Nanobody side chains at the surface of glycine cleavage system protein H

An arginine stands out at one edge of this site, beside a proline-containing loop and a patch of valine, cysteine and methionine. The target is glycine cleavage system protein H from an unclassified Desulfovibrio, and the binder is a nanobody. All structures and binding effects here are computed, and none has been checked by experiment.

Target sequence: MSLIPEDLRYSKDHMWVRMKDGEAVIGVTDYAQAQMDGITYMRIPSAGSHLAVGEVCGMVESSKPTKDLICPVKGEVAEANVALDSTPELCNKDPYGKGWILRIKTVEAPKDLMDAAAYADFCKTASK

Starting nanobody: EVQLVESGGGLVQAGGSLRLSCVASGIDIEGGWLAWYRQPPGNERDWVATIFDDYISYADSVKGRFTVSRDNAKNTLYLQMNSLEPEDTATYYCWDLDNAIWGQGTLVTVSS

The two are predicted to dock like this:
């Protein structure tokens, strides 16, 4: 069973979103990190970069095939988690805390994000 | 050691066209994560377009008028600007999303 905090929103691409006051913090869900055993490297954009919903916002290297991270919100990167340069396994160990990836300034609420219950159901019916 | 150098700016009448160049050194344009921004006089920098692999995205204000391309052999990123309007007047910058590096900019002035 994967941990799914009730106070977050979730995308179909397995990204979590914490929204507050026109900003969004994003990362990979506990479900997604379990598919990315032993993350060794992440390529993520620098602060100042613009991102759109559905755009690649990162690439993860692990013991498994490389995975693209798909941005769940539209906005400008305010901060990238510099700890992931040296300690990318924080996404495995603490995906909702120290494993955050980007903080994004956004002016509109994203549509089509799931609450925790909907995401839990989505994960049950998602194929492998 | 990473450097981005823009050129091709100038004065052009409304309805005209310009092509901007951004020559890179210290990185390969192929596989680069790059963007064009612009700063109108007295205003903040605005995003114009981003290119990553085969993905290219544009700001709504320039869609259909501006085209991003790259020439890997010349290590150069281009911005083709058509149907220029006075509100396109700005200093144009290229930006490296991986390295957080700006070029020095090239001024485009569109007269009515």
């Amino acid at each position: 069973m994967s941990l799914i905090p009730e106070d977050l929103r979730y995308s179909k691409d397995h990204m979590w979103v914490r929204m507050k006051d026109g900003e969004a913090v994003i990362g990979v869900t506990d479900y997604a990190q379990a598919q990315m055993d032993g993350i060794t490297y992440m390529r993520i954009p620098s602060a100042g970069s613009h991102l759109a919903v559905g755009e690649v916002c990162g690439m993860v290297e692990s013991s498994k095939p490389t995975k693209d991270l798909i941005c769940p919100v539209k906005g400008e990167v305010a901060e990238a988690n510099v700890a992931l340069d040296s300690t990318p396994e924080l996404c495995n160990k603490d995906p909702y805390g120290k494993g955050w990836i980007l903080r994004i300034k956004t002016v509109e609420a994203p549509k089509d994000l799931m609450d925790a219950a909907a995401y839990a159901d989505f994960c049950k019916t998602a194929s492998k | 050691e990473v450097q981005l150098v823009e050129s091709g700016g100038g004065l052009v009448q409304a309805g005209g066209s310009l092509r901007l160049s951004c020559v890179a050194s210290g990185i390969d344009i192929e596989g680069g994560w790059l963007a064009w921004y612009r700063q109108p006089p007295g205003n903040e920098r605005d995003w114009v377009a981003t290119i990553f692999d085969d993905y290219i995205s544009y700001a709504d204000s320039v869609k259909g008028r501006f085209t991003v391309s790259r020439d890997n052999a010349k290590n150069t990123l281009y911005l083709q600007m058509n149907s220029l309007e006075p509100e396109d007047t700005a200093t144009y910058y290229c930006w490296d999303l991986d390295n957080a590096i700006w070029g020095q900019g090239t001024l485009v002035t569109v007269s009515s």

Numbering is sequential along each chain, with no antibody scheme applied. At the start, the binder meets the arginine, target R43, through G31 and W33 of CDR1, F52 of CDR2 and D98 of CDR3. Its L97 follows the target loop at P45 and S46, while framework residues Y37 and W47 reach target H50. Each round makes replacements in the binder and is compared with the running best, initially this design.

1. Y55→G and S57→A trim CDR2, where the tyrosine has no steady partner and the serine grazes target E55. The pair is predicted to bind worse and is dropped. No reliable pose emerges, and such sparse original contacts do not explain why.

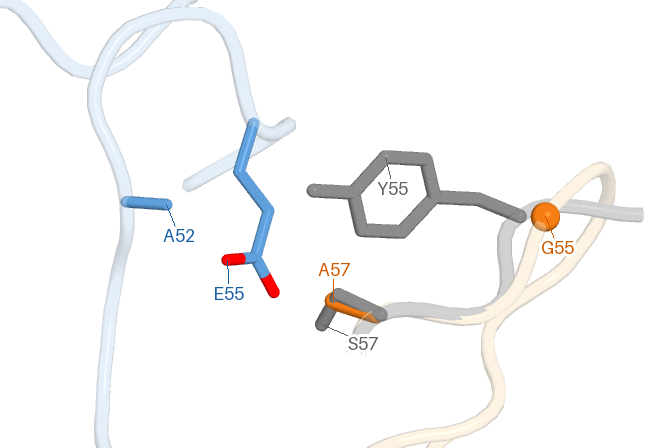
Y55→G and S57→A overlaid on the earlier pose near target A52 and E55, with old side chains gray, new ones orange and target residues blue. These views use one predicted model apiece and draw its polar contacts as dashes; the text counts only contacts that most of the models share.

2. F52→I changes a ring lying against target R43, V56 and M59, while D98→R changes the acid that forms a salt bridge with R43. Computed binding goes down, and the binder cannot be placed with confidence. Setting arginine opposite arginine is a plausible cause, although the isoleucine may contribute.

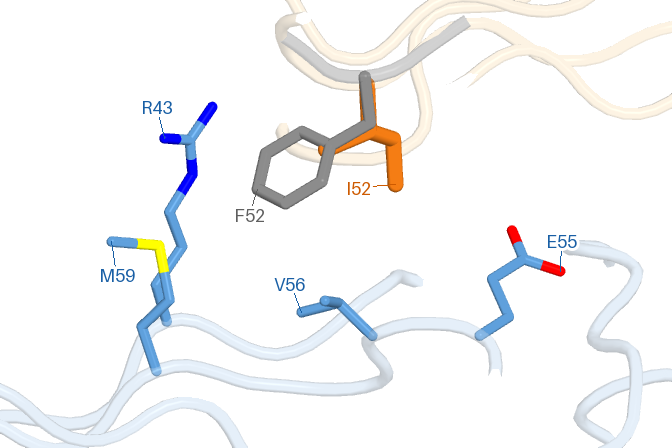
F52→I overlaid on the earlier pose, with target R43, E55, V56 and M59.

3. F52→D and Y55→K put charges in place of the ring over target V56 and M59 and the unengaged tyrosine. This is computed to be unfavorable, with no dependable pose. A carboxylate may be costly to bury against those nonpolar residues, but its effect cannot be separated from the lysine's.

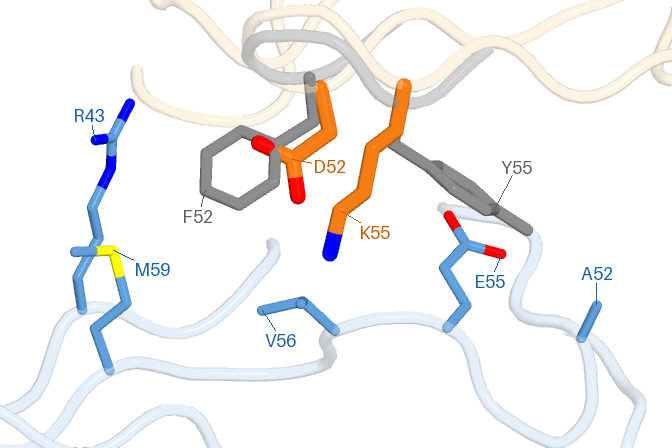
F52→D and Y55→K overlaid on the earlier pose, with target R43, A52, E55, V56 and M59.

4. G32→D adds a side chain where the binder brushes target R43, and F52→L replaces the ring that meets R43, V56 and M59. Together they are expected to reduce affinity, and the pose is uncertain. An acid near an arginine looks attractive, but glycine allows backbone shapes that aspartate may not.

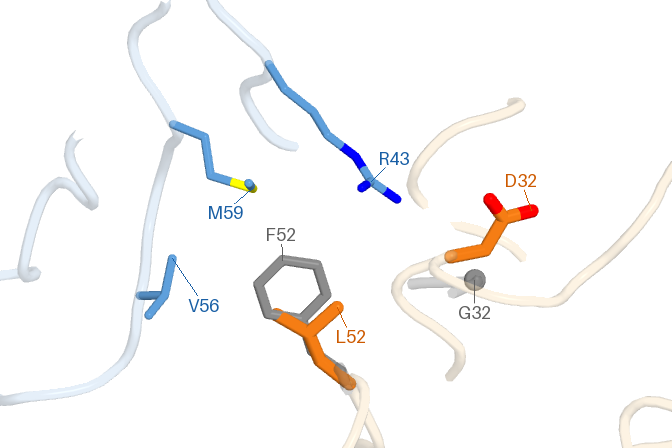
G32→D and F52→L overlaid on the earlier pose, with target R43, V56 and M59.

5. S57→K lengthens a residue in faint contact with target E55. The replacement is predicted to be damaging. With no trustworthy pose, there is no evidence of a salt bridge, and the lysine may simply be too long for this spot.

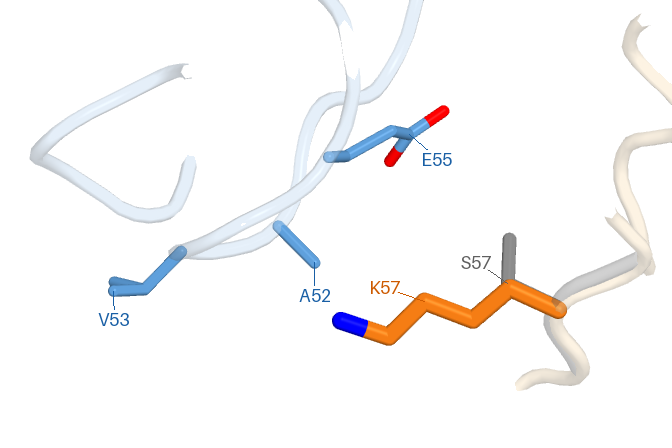
S57→K overlaid on the earlier pose, with target A52, V53 and E55.

6. D98→R now comes alone, at the residue that pairs with target R43 and hydrogen-bonds through its backbone to S46. Computed binding falls, and the model settles on no clear arrangement. Charge reversal is therefore enough to hurt, most likely by turning attraction to R43 into repulsion.

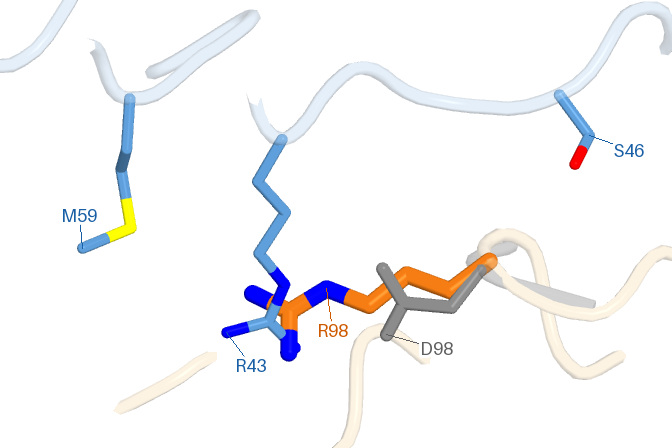
D98→R overlaid on the earlier pose, with target R43, S46 and M59.

7. L97→G removes a side chain resting on target P45 and S49, from a residue whose backbone hydrogen-bonds to S46. The variant is predicted to bind worse and lacks a convincing pose. Glycine could make the same backbone bonds, so lost packing or a looser CDR3 is the likelier explanation.

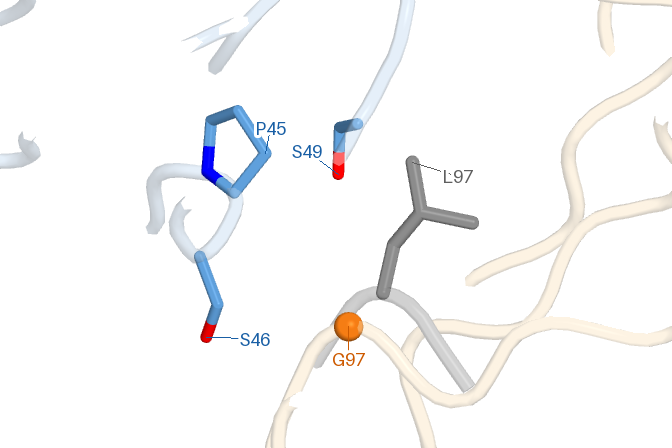
L97→G beside target P45, S46 and S49.

8. A100→I enlarges a CDR3 residue that just reaches target S46. It is computed to be unfavorable, leaving the binder's position unresolved. The branched side chain might crowd the loop, though so light a contact offers little evidence.

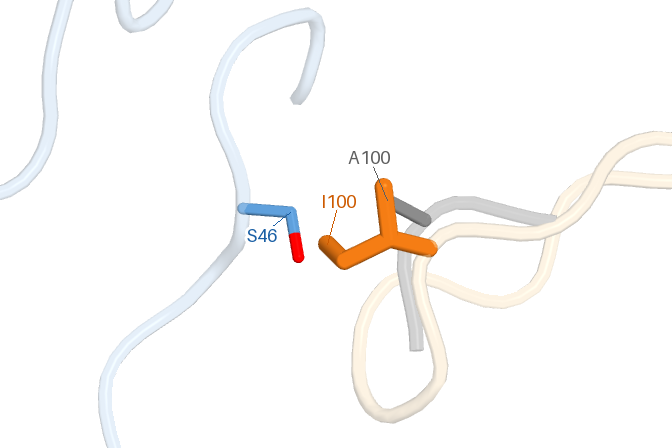
A100→I overlaid on the earlier pose, with target S46.

9. G32→Y and N99→S alter residues that skim target R43 and S46, respectively. The combination is expected to reduce affinity and gives no reliable pose. Both variants that replace G32 have fared poorly, hinting at a need for glycine, but each includes another replacement.

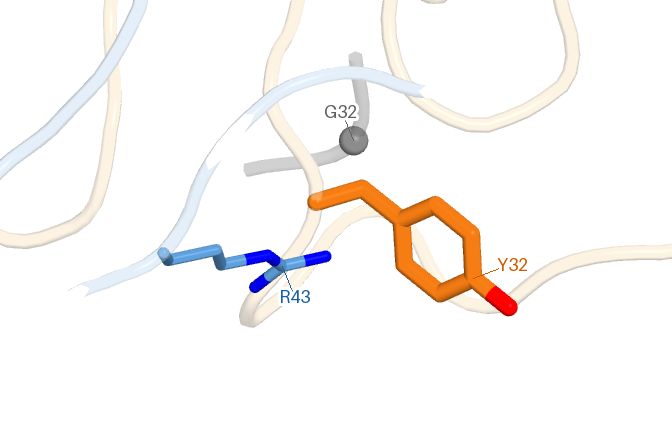
G32→Y beside target R43.

10. G31→E changes a residue whose backbone hydrogen-bonds to target R43, and A100→N changes the alanine at the fringe of S46. Computed binding goes down, and the placement is doubtful. Losing glycine could disturb the backbone that meets R43, though the asparagine may equally be responsible.

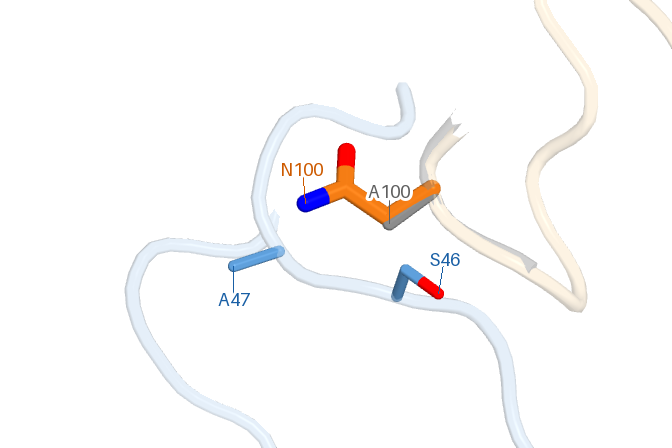
A100→N overlaid on the earlier pose, with target S46 and A47.

11. W33→L replaces the indole spread over target R43, I44, P45 and C57, and L97→I reshapes the side chain on P45 and S49. The pair is predicted to be damaging, with no credible pose. Both new residues are hydrophobic, suggesting that shape also matters around P45.

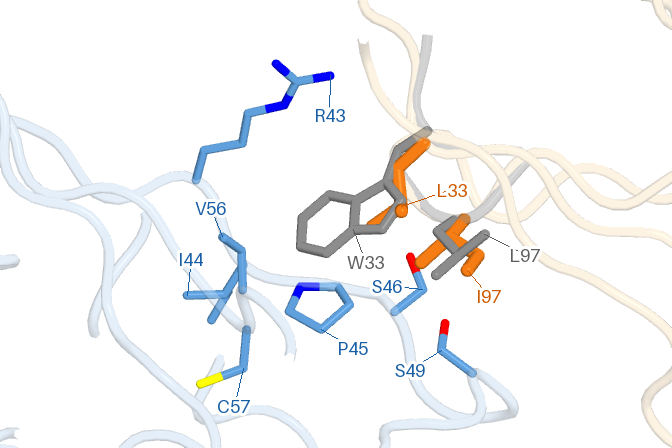
W33→L and L97→I overlaid on the earlier pose, with target R43, I44, P45, S46, S49, V56 and C57.

12. W33→F and L97→G shrink the same two residues that cover target P45. This variant is predicted to bind worse and cannot be positioned reliably. Since L97→G is unfavorable alone, the result says little about the phenylalanine. The starting design remains the running best.

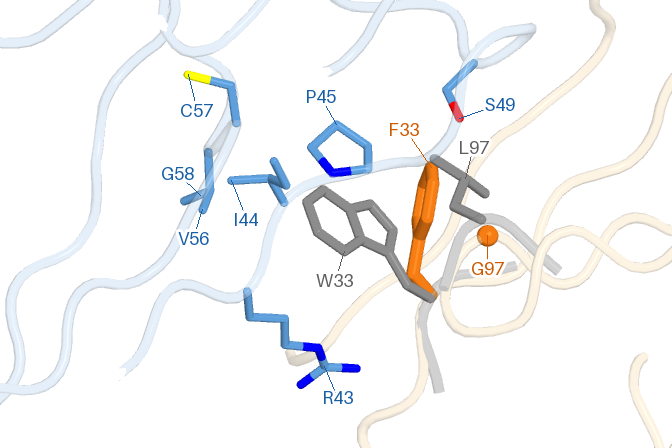
W33→F and L97→G overlaid on the earlier pose, with target R43, I44, P45, S49, V56, C57 and G58.

13. F52→L by itself replaces the ring against target R43, V56 and M59. It is predicted to be advantageous and becomes the running best. The leucine retains contact only with V56, so the contacts do not explain the gain, though a smaller nonpolar group may seat more easily. In hindsight, G32→D is the likely liability in round 4.

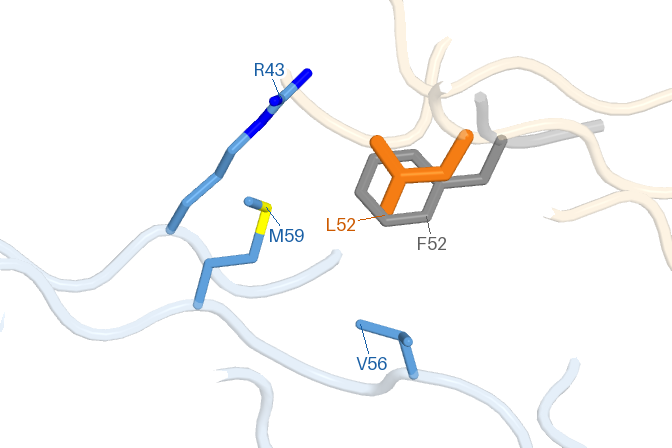
F52→L beside target R43, V56 and M59.

14. W33→F replaces the indole now covering target R43, I44, P45, C57 and G58, while D53→Q changes an acid that grazes M59. Computed binding goes up sharply, and both are carried forward. F33 lies on target I44, P45, V56 and C57, and Q53 rests against M59. Binder Y55 also gains packing and a hydrogen bond at target T66, and binder S57 settles against target E55. A smaller ring and a neutral neighbor for the methionine may let CDR2 sit closer, but neither replacement can take sole credit.

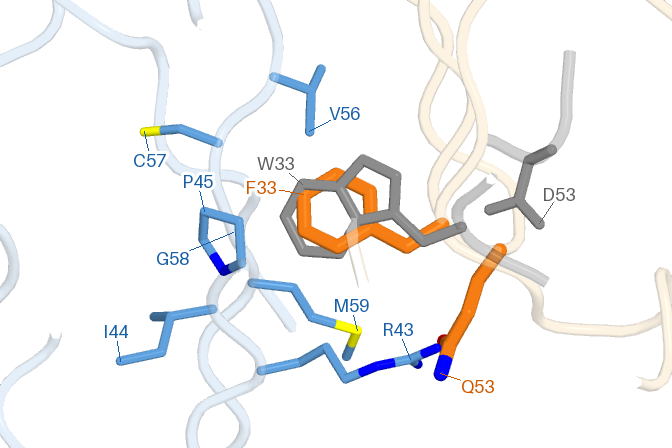
W33→F and D53→Q among target R43, I44, P45, V56, C57, G58 and M59.

15. F33→L removes the ring from target I44, P45, V56 and C57, and L97→Q makes the side chain on P45 and S49 polar. The pair is expected to reduce affinity greatly and is not kept. No dependable pose remains, perhaps because the nonpolar cover around P45 is weakened from both sides.

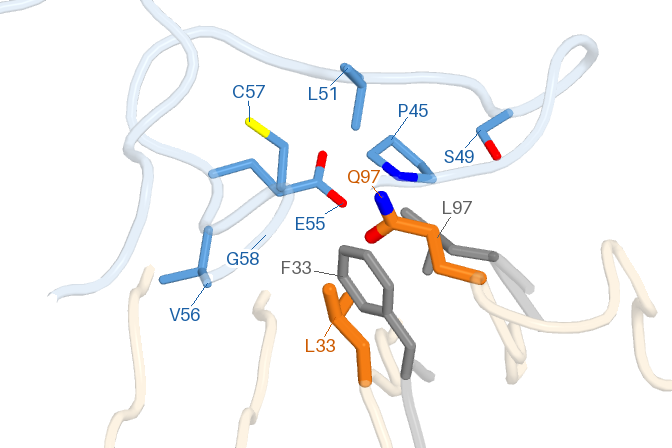
F33→L and L97→Q with target P45, S49, L51, E55, V56, C57 and G58.

16. I56→S changes a CDR2 residue in only marginal contact with target V56. It is computed to be strongly unfavorable. The serine finds no steady partner, binder Y55 loses its hydrogen bond to the target T66 backbone, and binder S57 no longer lies against target E55. The isoleucine probably helps hold its neighbors in position.

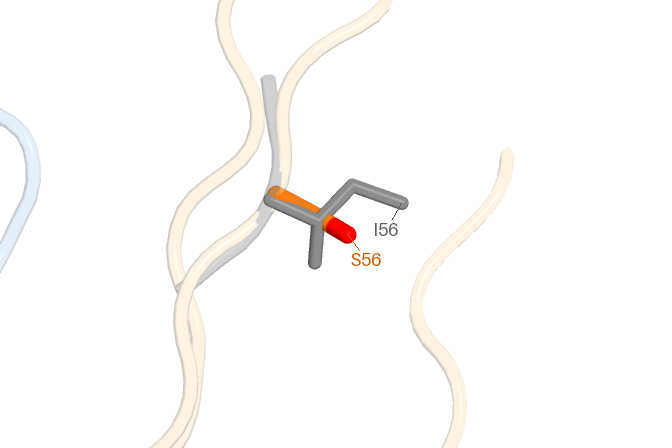
I56→S, with no target residue near enough to be drawn.

17. Y55→V replaces a ring that now spans target V56, T66, K67 and D68 and hydrogen-bonds to the backbone of T66 and K67. The variant is predicted to bind worse and is set aside. Valine reaches only D68, and binder S57 again loses its packing against target E55. The short side chain seems unable to cover this surface.

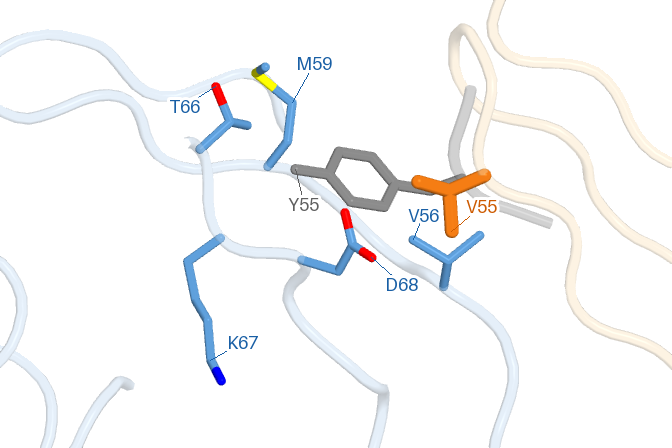
Y55→V beside target V56, M59, T66, K67 and D68.

18. Y55→F takes the hydroxyl off that ring at target T66 and K67, and D98→E lengthens the acid paired with R43. The combination is expected to enhance affinity and becomes the running best. F55 gives up the hydrogen bonds but keeps the packing and adds target M59. E98 preserves the salt bridge and the backbone bond to S46, while binder Q53 gains a hydrogen bond to R43. The ring appears to matter more than its hydroxyl, though the gain belongs to the pair.

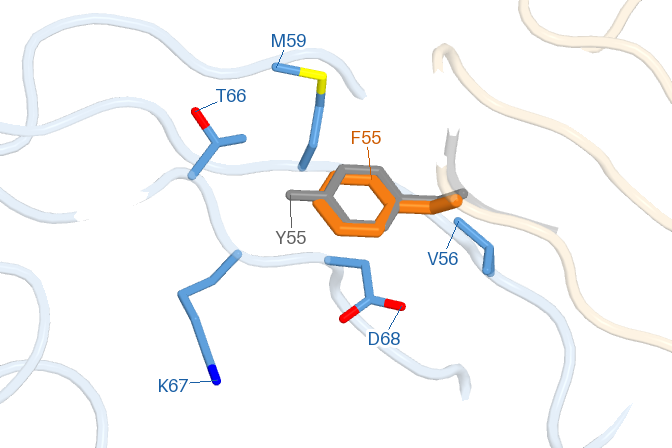
Y55→F beside target V56, M59, T66, K67 and D68.

19. F55→I replaces the ring over target V56, M59, T66, K67 and D68, and L97→G strips the side chain from P45. Computed binding drops steeply, with no reliable pose, and neither is kept. The result fits the earlier losses from shortening each position, without showing how they share this one.

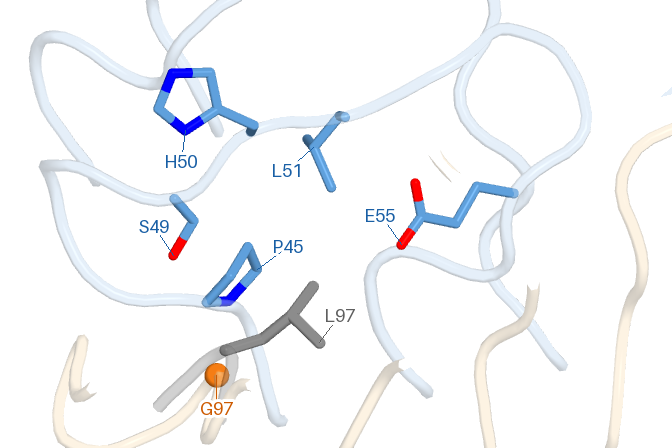
L97→G with target P45, S49, H50, L51 and E55.

The overall best is the design from round 18, carrying W33→F, F52→L, D53→Q, Y55→F and D98→E. It is predicted to bind far better than the start, and its interface is modeled with confidence.

Final nanobody: EVQLVESGGGLVQAGGSLRLSCVASGIDIEGGFLAWYRQPPGNERDWVATILQDFISYADSVKGRFTVSRDNAKNTLYLQMNSLEPEDTATYYCWDLENAIWGQGTLVTVSS

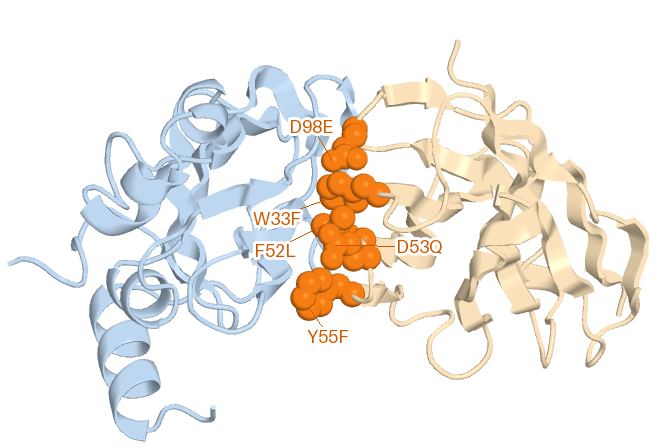
The final complex, with the target pale blue, the binder pale orange and side chains that differ from the start as orange spheres.

For this target, the predictions favor polar partners around R43 and well-fitted nonpolar groups beside it. The arginine is met by an acid at binder position 98, the Q53 side chain and the G31 backbone. The patch running from target I44 and P45 to V56 through M59 suits phenylalanine at binder position 33 and leucine at 52. An aromatic ring at 55 extends the cover to target T66 through D68, apparently supported by binder I56.

Leucine is favored at binder position 97, where it covers target P45 and hydrogen-bonds through its backbone to S46 and S49. Binder Y37, W47, T50 and S57 surround target E55, and W95 lies over target G48 and S49, although of these only S57 is varied.

The predictions argue against arginine at binder position 98, glycine at 97, serine at 56, valine at 55, lysine at 57 and isoleucine at 100. Replacing the glycines at 31 and 32, or giving up the ring at 33, also looks risky, though that evidence comes only from paired replacements.